The target is the RNA 2',3'-cyclic phosphodiesterase of a Tissierellia bacterium.

Target sequence: MRAFIAFDFPEQLKNQLYQIQNLLKNISYGGSWVSKDNFHITLKFLGEIEEGYVEGIGRVLKTISLSNVPINIKVNNIGYFNRKNNEYGIVWLGLEGDMDRLNAIYDFIEDNMNQMGFPKERRKFSPHITLVRRMRTNMDFNKVRNIIVPYLGNQYKLDNIALMKSEVIMNKRVYTPIVSSKLIDHNNNRR

Starting binder: MSRREELIAILKTMSLDEVLRLYAAAVVSESGNDEVYDAVLDYLENEYDDYEYDLVIINGVPKYI

The two are predicted to dock like this:
Amino acid sequence: MRAFIAFDFPEQLKNQLYQIQNLLKNISYGGSWVSKDNFHITLKFLGEIEEGYVEGIGRVLKTISLSNVPINIKVNNIGYFNRKNNEYGIVWLGLEGDMDRLNAIYDFIEDNMNQMGFPKERRKFSPHITLVRRMRTNMDFNKVRNIIVPYLGNQYKLDNIALMKSEVIMNKRVYTPIVSSKLIDHNNNRR
Amino acid sequence: MSRREELIAILKTMSLDEVLRLYAAAVVSESGNDEVYDAVLDYLENEYDDYEYDLVIINGVPKYI
């Protein structure tokens, strides 16, 4: 199965991201828009994996959930990867907040997946939320940024780390959580 | 078999690093082999849809970071 490790989002956060995505749609003449249900933050791409890995990965995610309270993040900017002409390869929302803790979780995943036989990522971890691929617009990206930035700044808690299965079902990309673990905020739970 | 399907079949024989180098070369090309650029993007979106990194030019060589 094709799989990756990610922070998944609750419905409320997906709805807020969808509203931002609609602003981009209004200024674009094309793109491959990420489905609202598919919004996430990727921690590690695994590619094709055998089902025999699922239990070991589940133990790693459980260890993370037992060692961490929810990760506070703030969506603070919009950016892109890989521009060619009027086409932006990937348009994403950037993050600030508990970044040291997020990076520590990323490093823990890298080390544990490497012990299971998965190569370590050589590129720098760049946590982001993808909204659209191959976005086409005649607008300069500084103007795109000026339109979007006033709608950013909301804070979120990342509390659901999951192994996601990636499938194409009826010509749609569908991400299904195979194993998930919830990070618990003990202070909130007592209140 | 369409030209797109032939290109996808070739890409399936390549490593991810080889595909990313081809993508990087296609991104920086001004005269553009648009068939290769489009095929590489289709392949990456289908096979590596969650593998997202920026392209940079270091000493005249395209690299992902």

All the structures and effects here come from prediction, and real binding may differ.

The first candidate carried p.Tyr48Trp/p.Tyr53Trp, and the modelled interaction stayed about the same. In the binder's loop, Trp48 kept tyrosine's contact with the target's Phe45 and added Arg2. Trp53 lay against Arg133, giving up the target's Asn82, Glu121 and Arg123 as the pose shifted. The larger rings brought no net benefit, so the starting design remained our template.

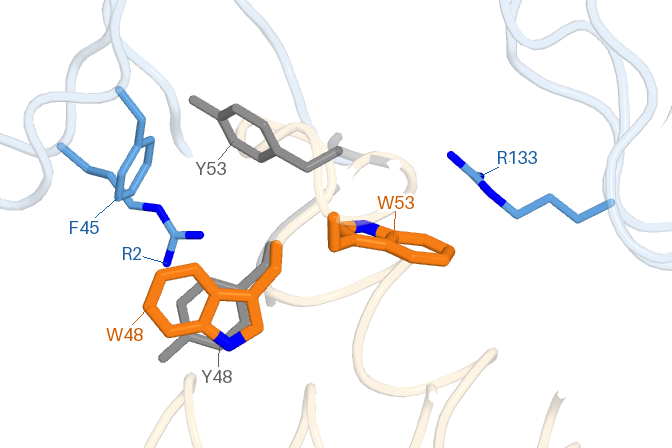
The changes p.Tyr48Trp/p.Tyr53Trp near Arg2, Phe45 and Arg133, with the old binder overlaid on the new pose, old side chains gray, new ones orange and target residues blue. Throughout, dashed lines are the polar contacts of just the one model drawn; the text goes by what most predictions agree on, which may be fewer bonds.

With p.Leu41Met/p.Glu47Lys, the modelled interaction again held level. Both positions sit in the binder's third helix. Methionine rested against the target's Arg134, as leucine had, while lysine lost glutamate's salt bridge to the target's Arg2. That bridge was apparently dispensable. The template stood.

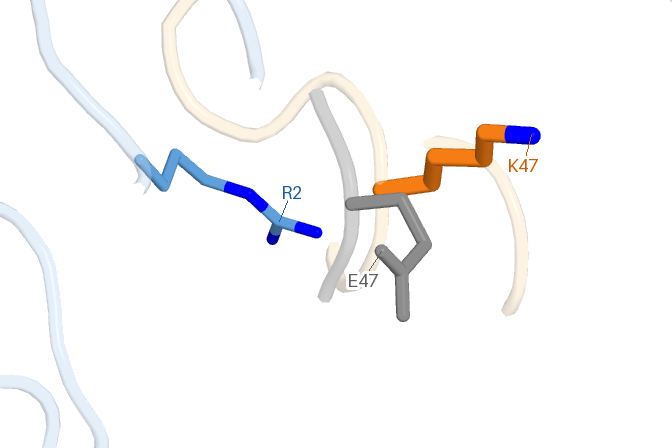
The change p.Glu47Lys beside the target's Arg2.

Next came p.Leu20Asn/p.Asp42Thr, which weakened the modelled interaction and left no reliable pose. The binder's Leu20, in the second helix, had only grazed the target's Arg123, and its Asp42 had no steady partner. The contacts don't explain this loss.

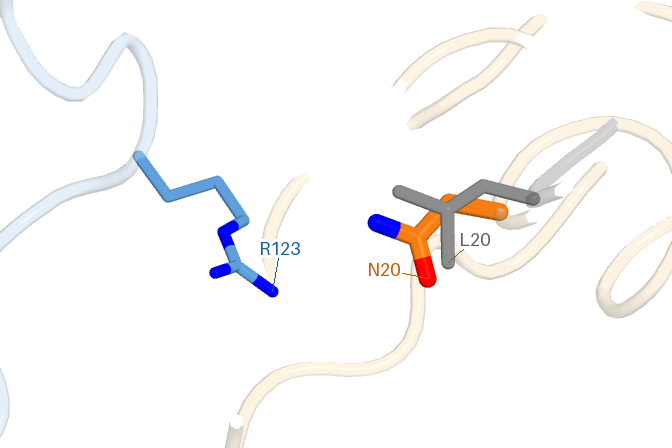
The change p.Leu20Asn near the target's Arg123.

The modelled interaction also got weaker with p.Asp49Gln/p.Glu52Tyr, and the binder could not be placed confidently. In the template's loop, Asp49 paired with the target's Arg173 and hydrogen-bonded to Tyr175, while Glu52 paired with Arg133 and hydrogen-bonded to His128 and Thr130. Removing negative charge from so arginine-rich a site was plausibly the cost.

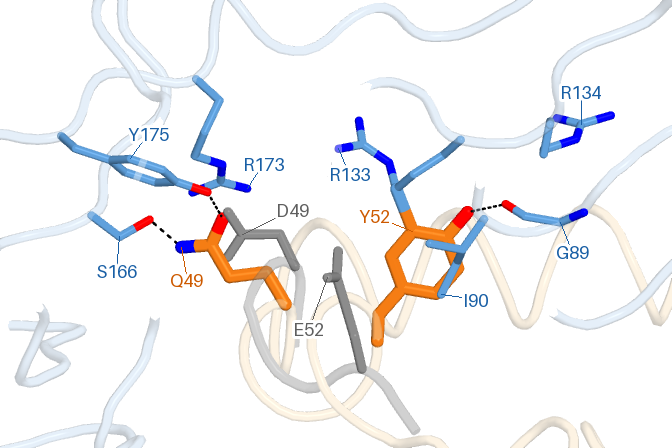
The changes p.Asp49Gln/p.Glu52Tyr among the target's Ile90, Arg133, Arg173 and Tyr175.

Then p.Asp50Glu/p.Asp54Tyr made the modelled interaction stronger. The longer acid at loop position 50 traded hydrogen bonds to the target's His40 and Thr42 for a salt bridge with Arg2 and contact with Ser166 and Tyr175. Tyr54 stayed against the target's Phe81, lost the bond to Asn82, and added packing and a backbone hydrogen bond with Arg123. Extra reach may have helped at either position. This became the template.

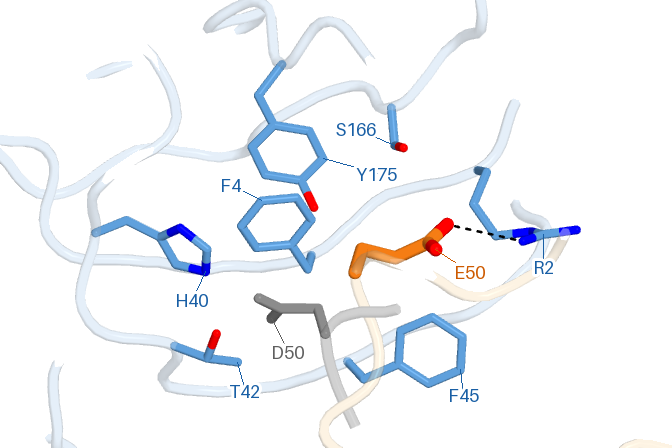
The change p.Asp50Glu with the target's Arg2, His40, Thr42, Ser166 and Tyr175.

On that background we had p.Leu41Trp/p.Ile57Val, and the modelled interaction strengthened. Leu41 had touched only the target's Arg134, whereas tryptophan spread across Gly89, Ile90, Arg133 and Arg134. A broad ring suits flat arginine groups and can cover surface that leucine and methionine presumably could not. But the pose shifted, and Val57, in the binder's strand, gained packing and a backbone hydrogen bond with the target's Asn82, so we can't assign the credit. Both changes were carried forward.

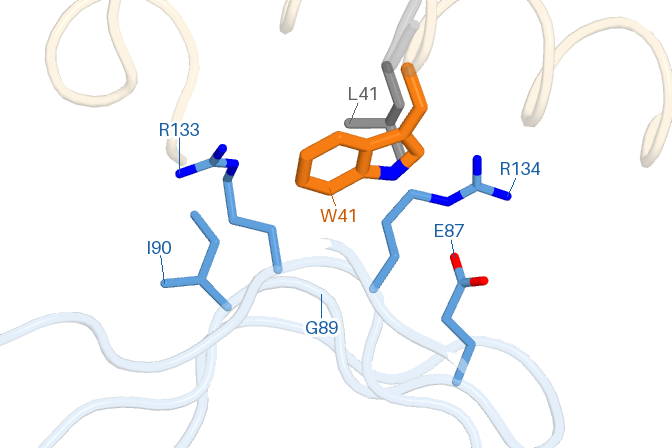
The change p.Leu41Trp by the target's Gly89, Ile90, Arg133 and Arg134.

For p.Ser29Asp/p.Leu55Val, the result was a stronger modelled interaction. These loop positions kept their backbone hydrogen bonds, 29 to the target's Lys84 and 55 to its Asn82. Elsewhere, the binder's Tyr54 gained a hydrogen bond to the target's His128 and stopped leaning on Arg123. The direct contacts offer little explanation for the gain. This candidate took over as template.

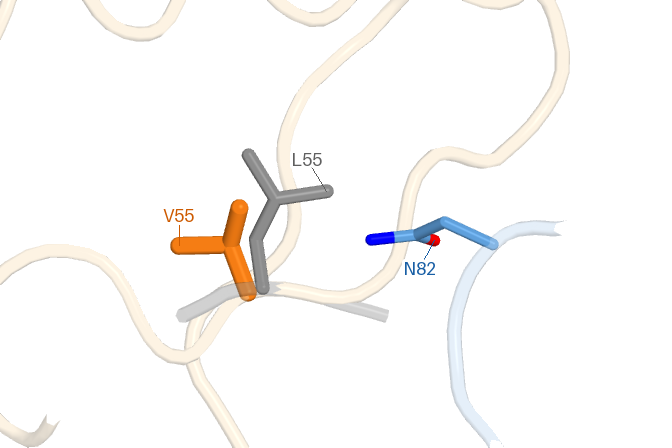
The change p.Leu55Val beside the target's Asn82.

The pair p.Glu50Tyr/p.Ile65Glu left the modelled interaction much weaker. By now the template's Glu50 lay against the target's Ile90, hydrogen-bonded to Thr130 and paired with Arg133. Tyrosine, lacking the charge, merely touched Arg133. At the binder's tip, Glu65 lost isoleucine's nonpolar contact with the target's Phe81. The pose moved, either loss could have mattered, and we kept the template.

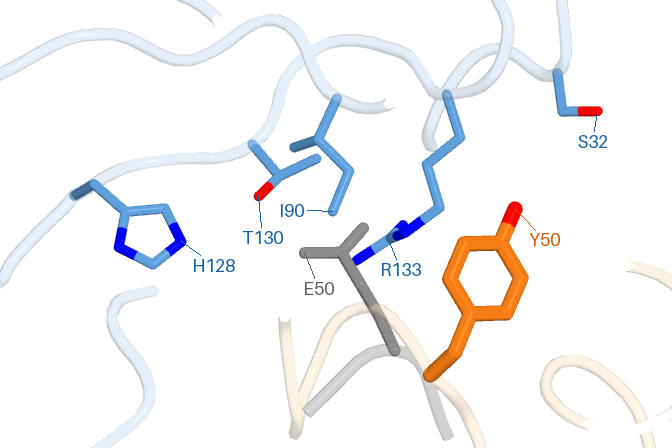
The change p.Glu50Tyr near the target's Ile90, Thr130 and Arg133.

With p.Tyr37Arg/p.Tyr54Leu, the modelled interaction weakened sharply, and no dependable pose emerged. Tyr37, in the third helix, had rested on the target's Lys84 and Glu87 and hydrogen-bonded to the latter. Tyr54 had fitted against the target's Phe81, Ile90 and His128. Leucine offers neither ring nor hydroxyl, and arginine may have been unwelcome beside a lysine.

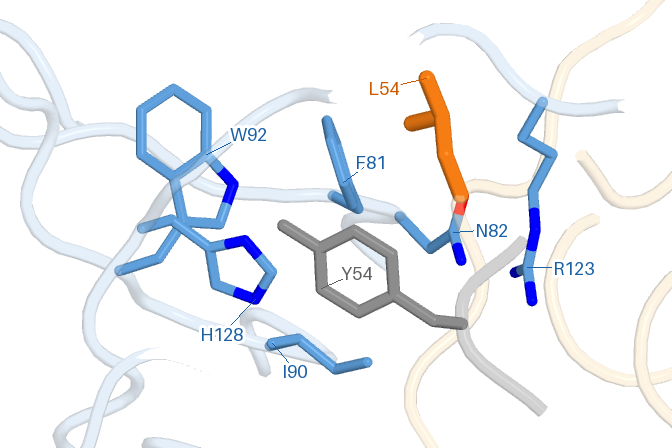
The change p.Tyr54Leu, overlaid on the earlier pose, near the target's Phe81, Ile90 and His128.

A far weaker modelled interaction followed p.Asp49Trp/p.Tyr51Asn. Asp49 had bridged the target's Arg2 and Arg173 and hydrogen-bonded to Ser166, but tryptophan kept only the contact with Phe45. Tyr51 had lain against the target's Thr42, Phe45, Glu121 and Arg123, while asparagine, in a shifted pose, scarcely reached the target. The loop probably missed the charge, the ring or both.

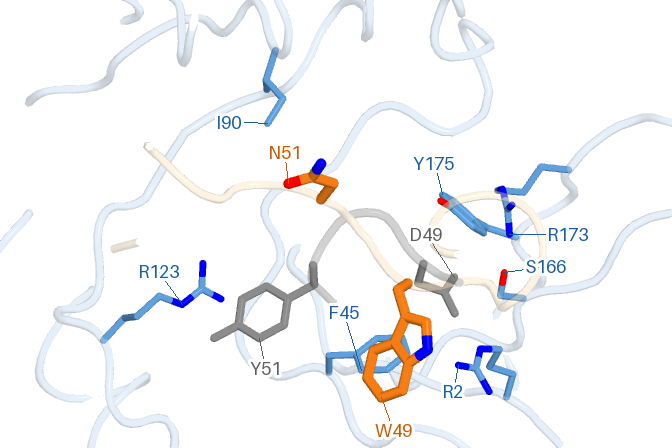
The changes p.Asp49Trp/p.Tyr51Asn around the target's Arg2, Phe45, Arg123 and Arg173.

What about p.Tyr37Asn/p.Asp49Asn? The modelled interaction got much weaker, with no trustworthy pose. Asparagine is about aspartate's size but cannot form its salt bridges, so, like glutamine and tryptophan before it, it suggests that charge matters at 49. Remember, though, that the binder also lost the Tyr37 ring that had covered the target's Lys84 and Glu87.

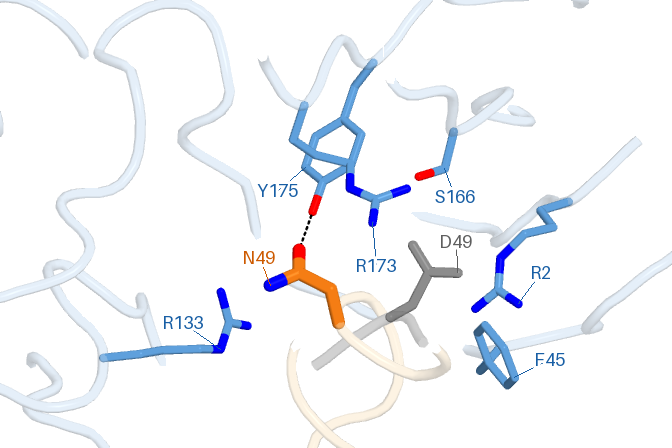
The change p.Asp49Asn near the target's Arg2, Ser166 and Arg173.

The candidate with p.Trp41Ser/p.Glu52Met showed a large drop in the modelled interaction. Little Ser41 retained only the target's Arg134, consistent with a need for bulk there. The template's Glu52 had been paired with the target's Arg2 and resting on Phe45. Methionine went instead to Arg123, Ser126 and His128, and the binder's Glu45 lost its bridge to Arg133.

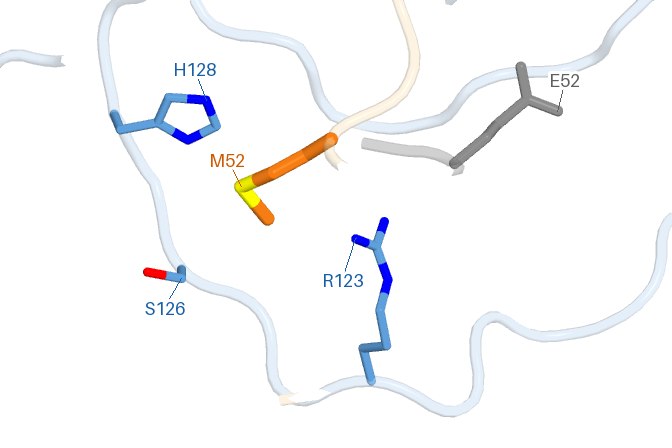
The change p.Glu52Met near the target's Arg123, Ser126 and His128, with the old binder overlaid on the new pose.

Under p.Asn46Phe/p.Glu52Asp, the modelled interaction became far weaker. Phe46, in the third helix, engaged the target's Val168 and Arg173, which asparagine had only brushed. Asp52 left the target's Arg2 for Ile90, His128, Thr130 and Arg133. Those look like gains, but the binder's Glu45 lost its bonds to Arg133 and Arg173. So charge alone may not suffice at 52, although Phe46 could also have been responsible.

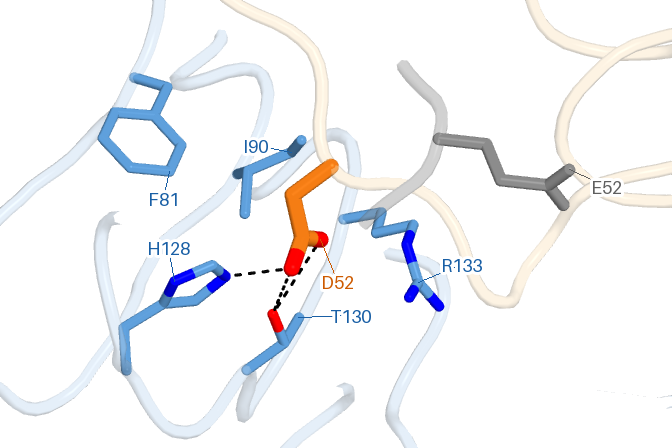
The change p.Glu52Asp near the target's Ile90, His128, Thr130 and Arg133, with the old binder overlaid on the new pose.

Then we had p.Tyr48Gln/p.Glu52Lys, which greatly weakened the modelled interaction. Gln48 lost tyrosine's backbone hydrogen bond to the target's Arg173. Lys52 gave up the bridge to the target's Arg2, which would be expected to repel it, and hardly met Phe45. The binder's Glu50 also came away from the target's Ile90 and Thr130, suggesting that the disturbance spread along the loop.

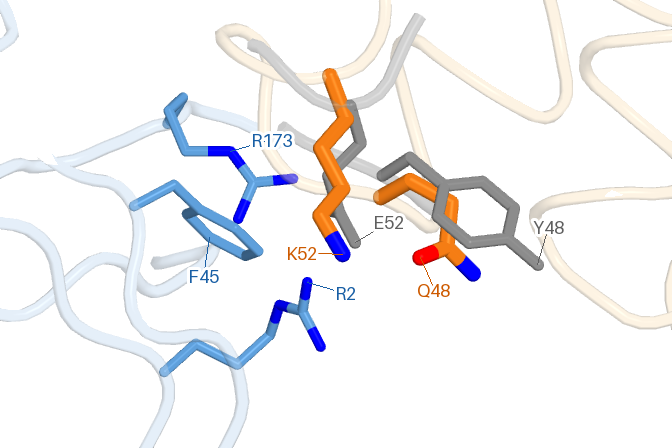
The changes p.Tyr48Gln/p.Glu52Lys near the target's Arg2, Phe45 and Arg173.

The modelled interaction fell steeply with p.Glu45Ile/p.Tyr53Met. From the third helix, Glu45 had bonded to the target's Ser32, Arg133 and Arg173, while isoleucine simply lay against Arg133 and Arg134. Met53 lost tyrosine's packing and hydrogen bond with Arg133. Both changes removed polar bonds to that same target arginine, a likely reason for the decline.

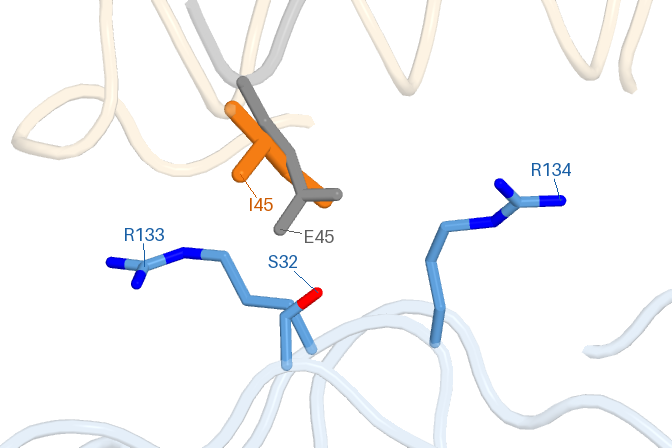
The change p.Glu45Ile by the target's Ser32, Arg133 and Arg134.

And p.Tyr54Asp/p.Ile65Leu gave a much weaker modelled interaction. Back at position 54, aspartate touched the target's Ile90 and paired with Arg133, but lost Phe81, Arg123 and His128. Meanwhile the binder's Glu45 lost its own bridge to Arg133, so the acids may have competed. Leu65 kept the target's Phe81 and added His128, making the missing tyrosine the likelier cause.

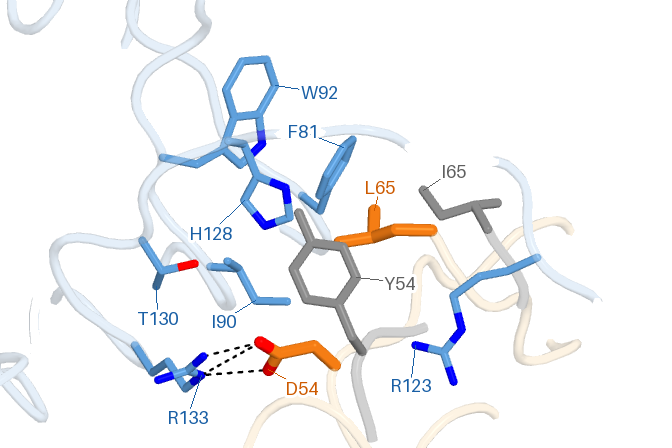
The changes p.Tyr54Asp/p.Ile65Leu around the target's Phe81, Ile90, His128 and Arg133.

So the best design was the template carrying p.Ser29Asp/p.Leu41Trp/p.Asp50Glu/p.Asp54Tyr/p.Leu55Val/p.Ile57Val. Its modelled interaction was far stronger than the starting binder's, with a confidently predicted interface.

Final binder: MSRREELIAILKTMSLDEVLRLYAAAVVDESGNDEVYDAVWDYLENEYDEYEYYVVVINGVPKYI

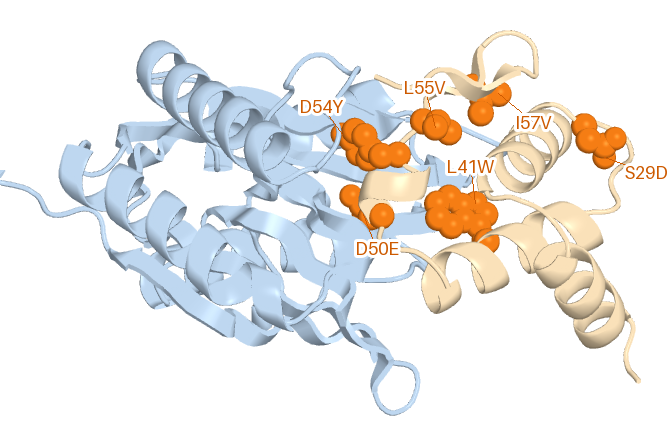
The whole final complex, with the target pale blue, the binder pale orange and side chains that differ from the start as orange spheres.

What does this target want? Bearing in mind that changes always came in pairs, the predictions favored acids from the third helix and following loop facing its arginines. The binder's Glu45 and Glu50 met Arg133, Asp49 met Arg2 and Arg173, and Glu52 met Arg2.

Among those acids, they favored aromatic rings: the binder's Trp41 over Arg133 and Arg134, Tyr54 against Phe81, Ile90 and His128, Tyr51 by Phe45 and Glu121, Tyr53 on Arg133, and Tyr37 by Lys84 and Glu87. Backbone bonds to the target's Asn82 and Lys84, and a nonpolar residue at binder position 65 against Phe81, completed the site.

The predictions argued against neutralizing, reversing or shortening those acids, and against replacing the rings with nonaromatic side chains. They also cautioned against a new contact, even a salt bridge, that comes at the expense of the binder's existing hold on the target's Arg133 and Arg173.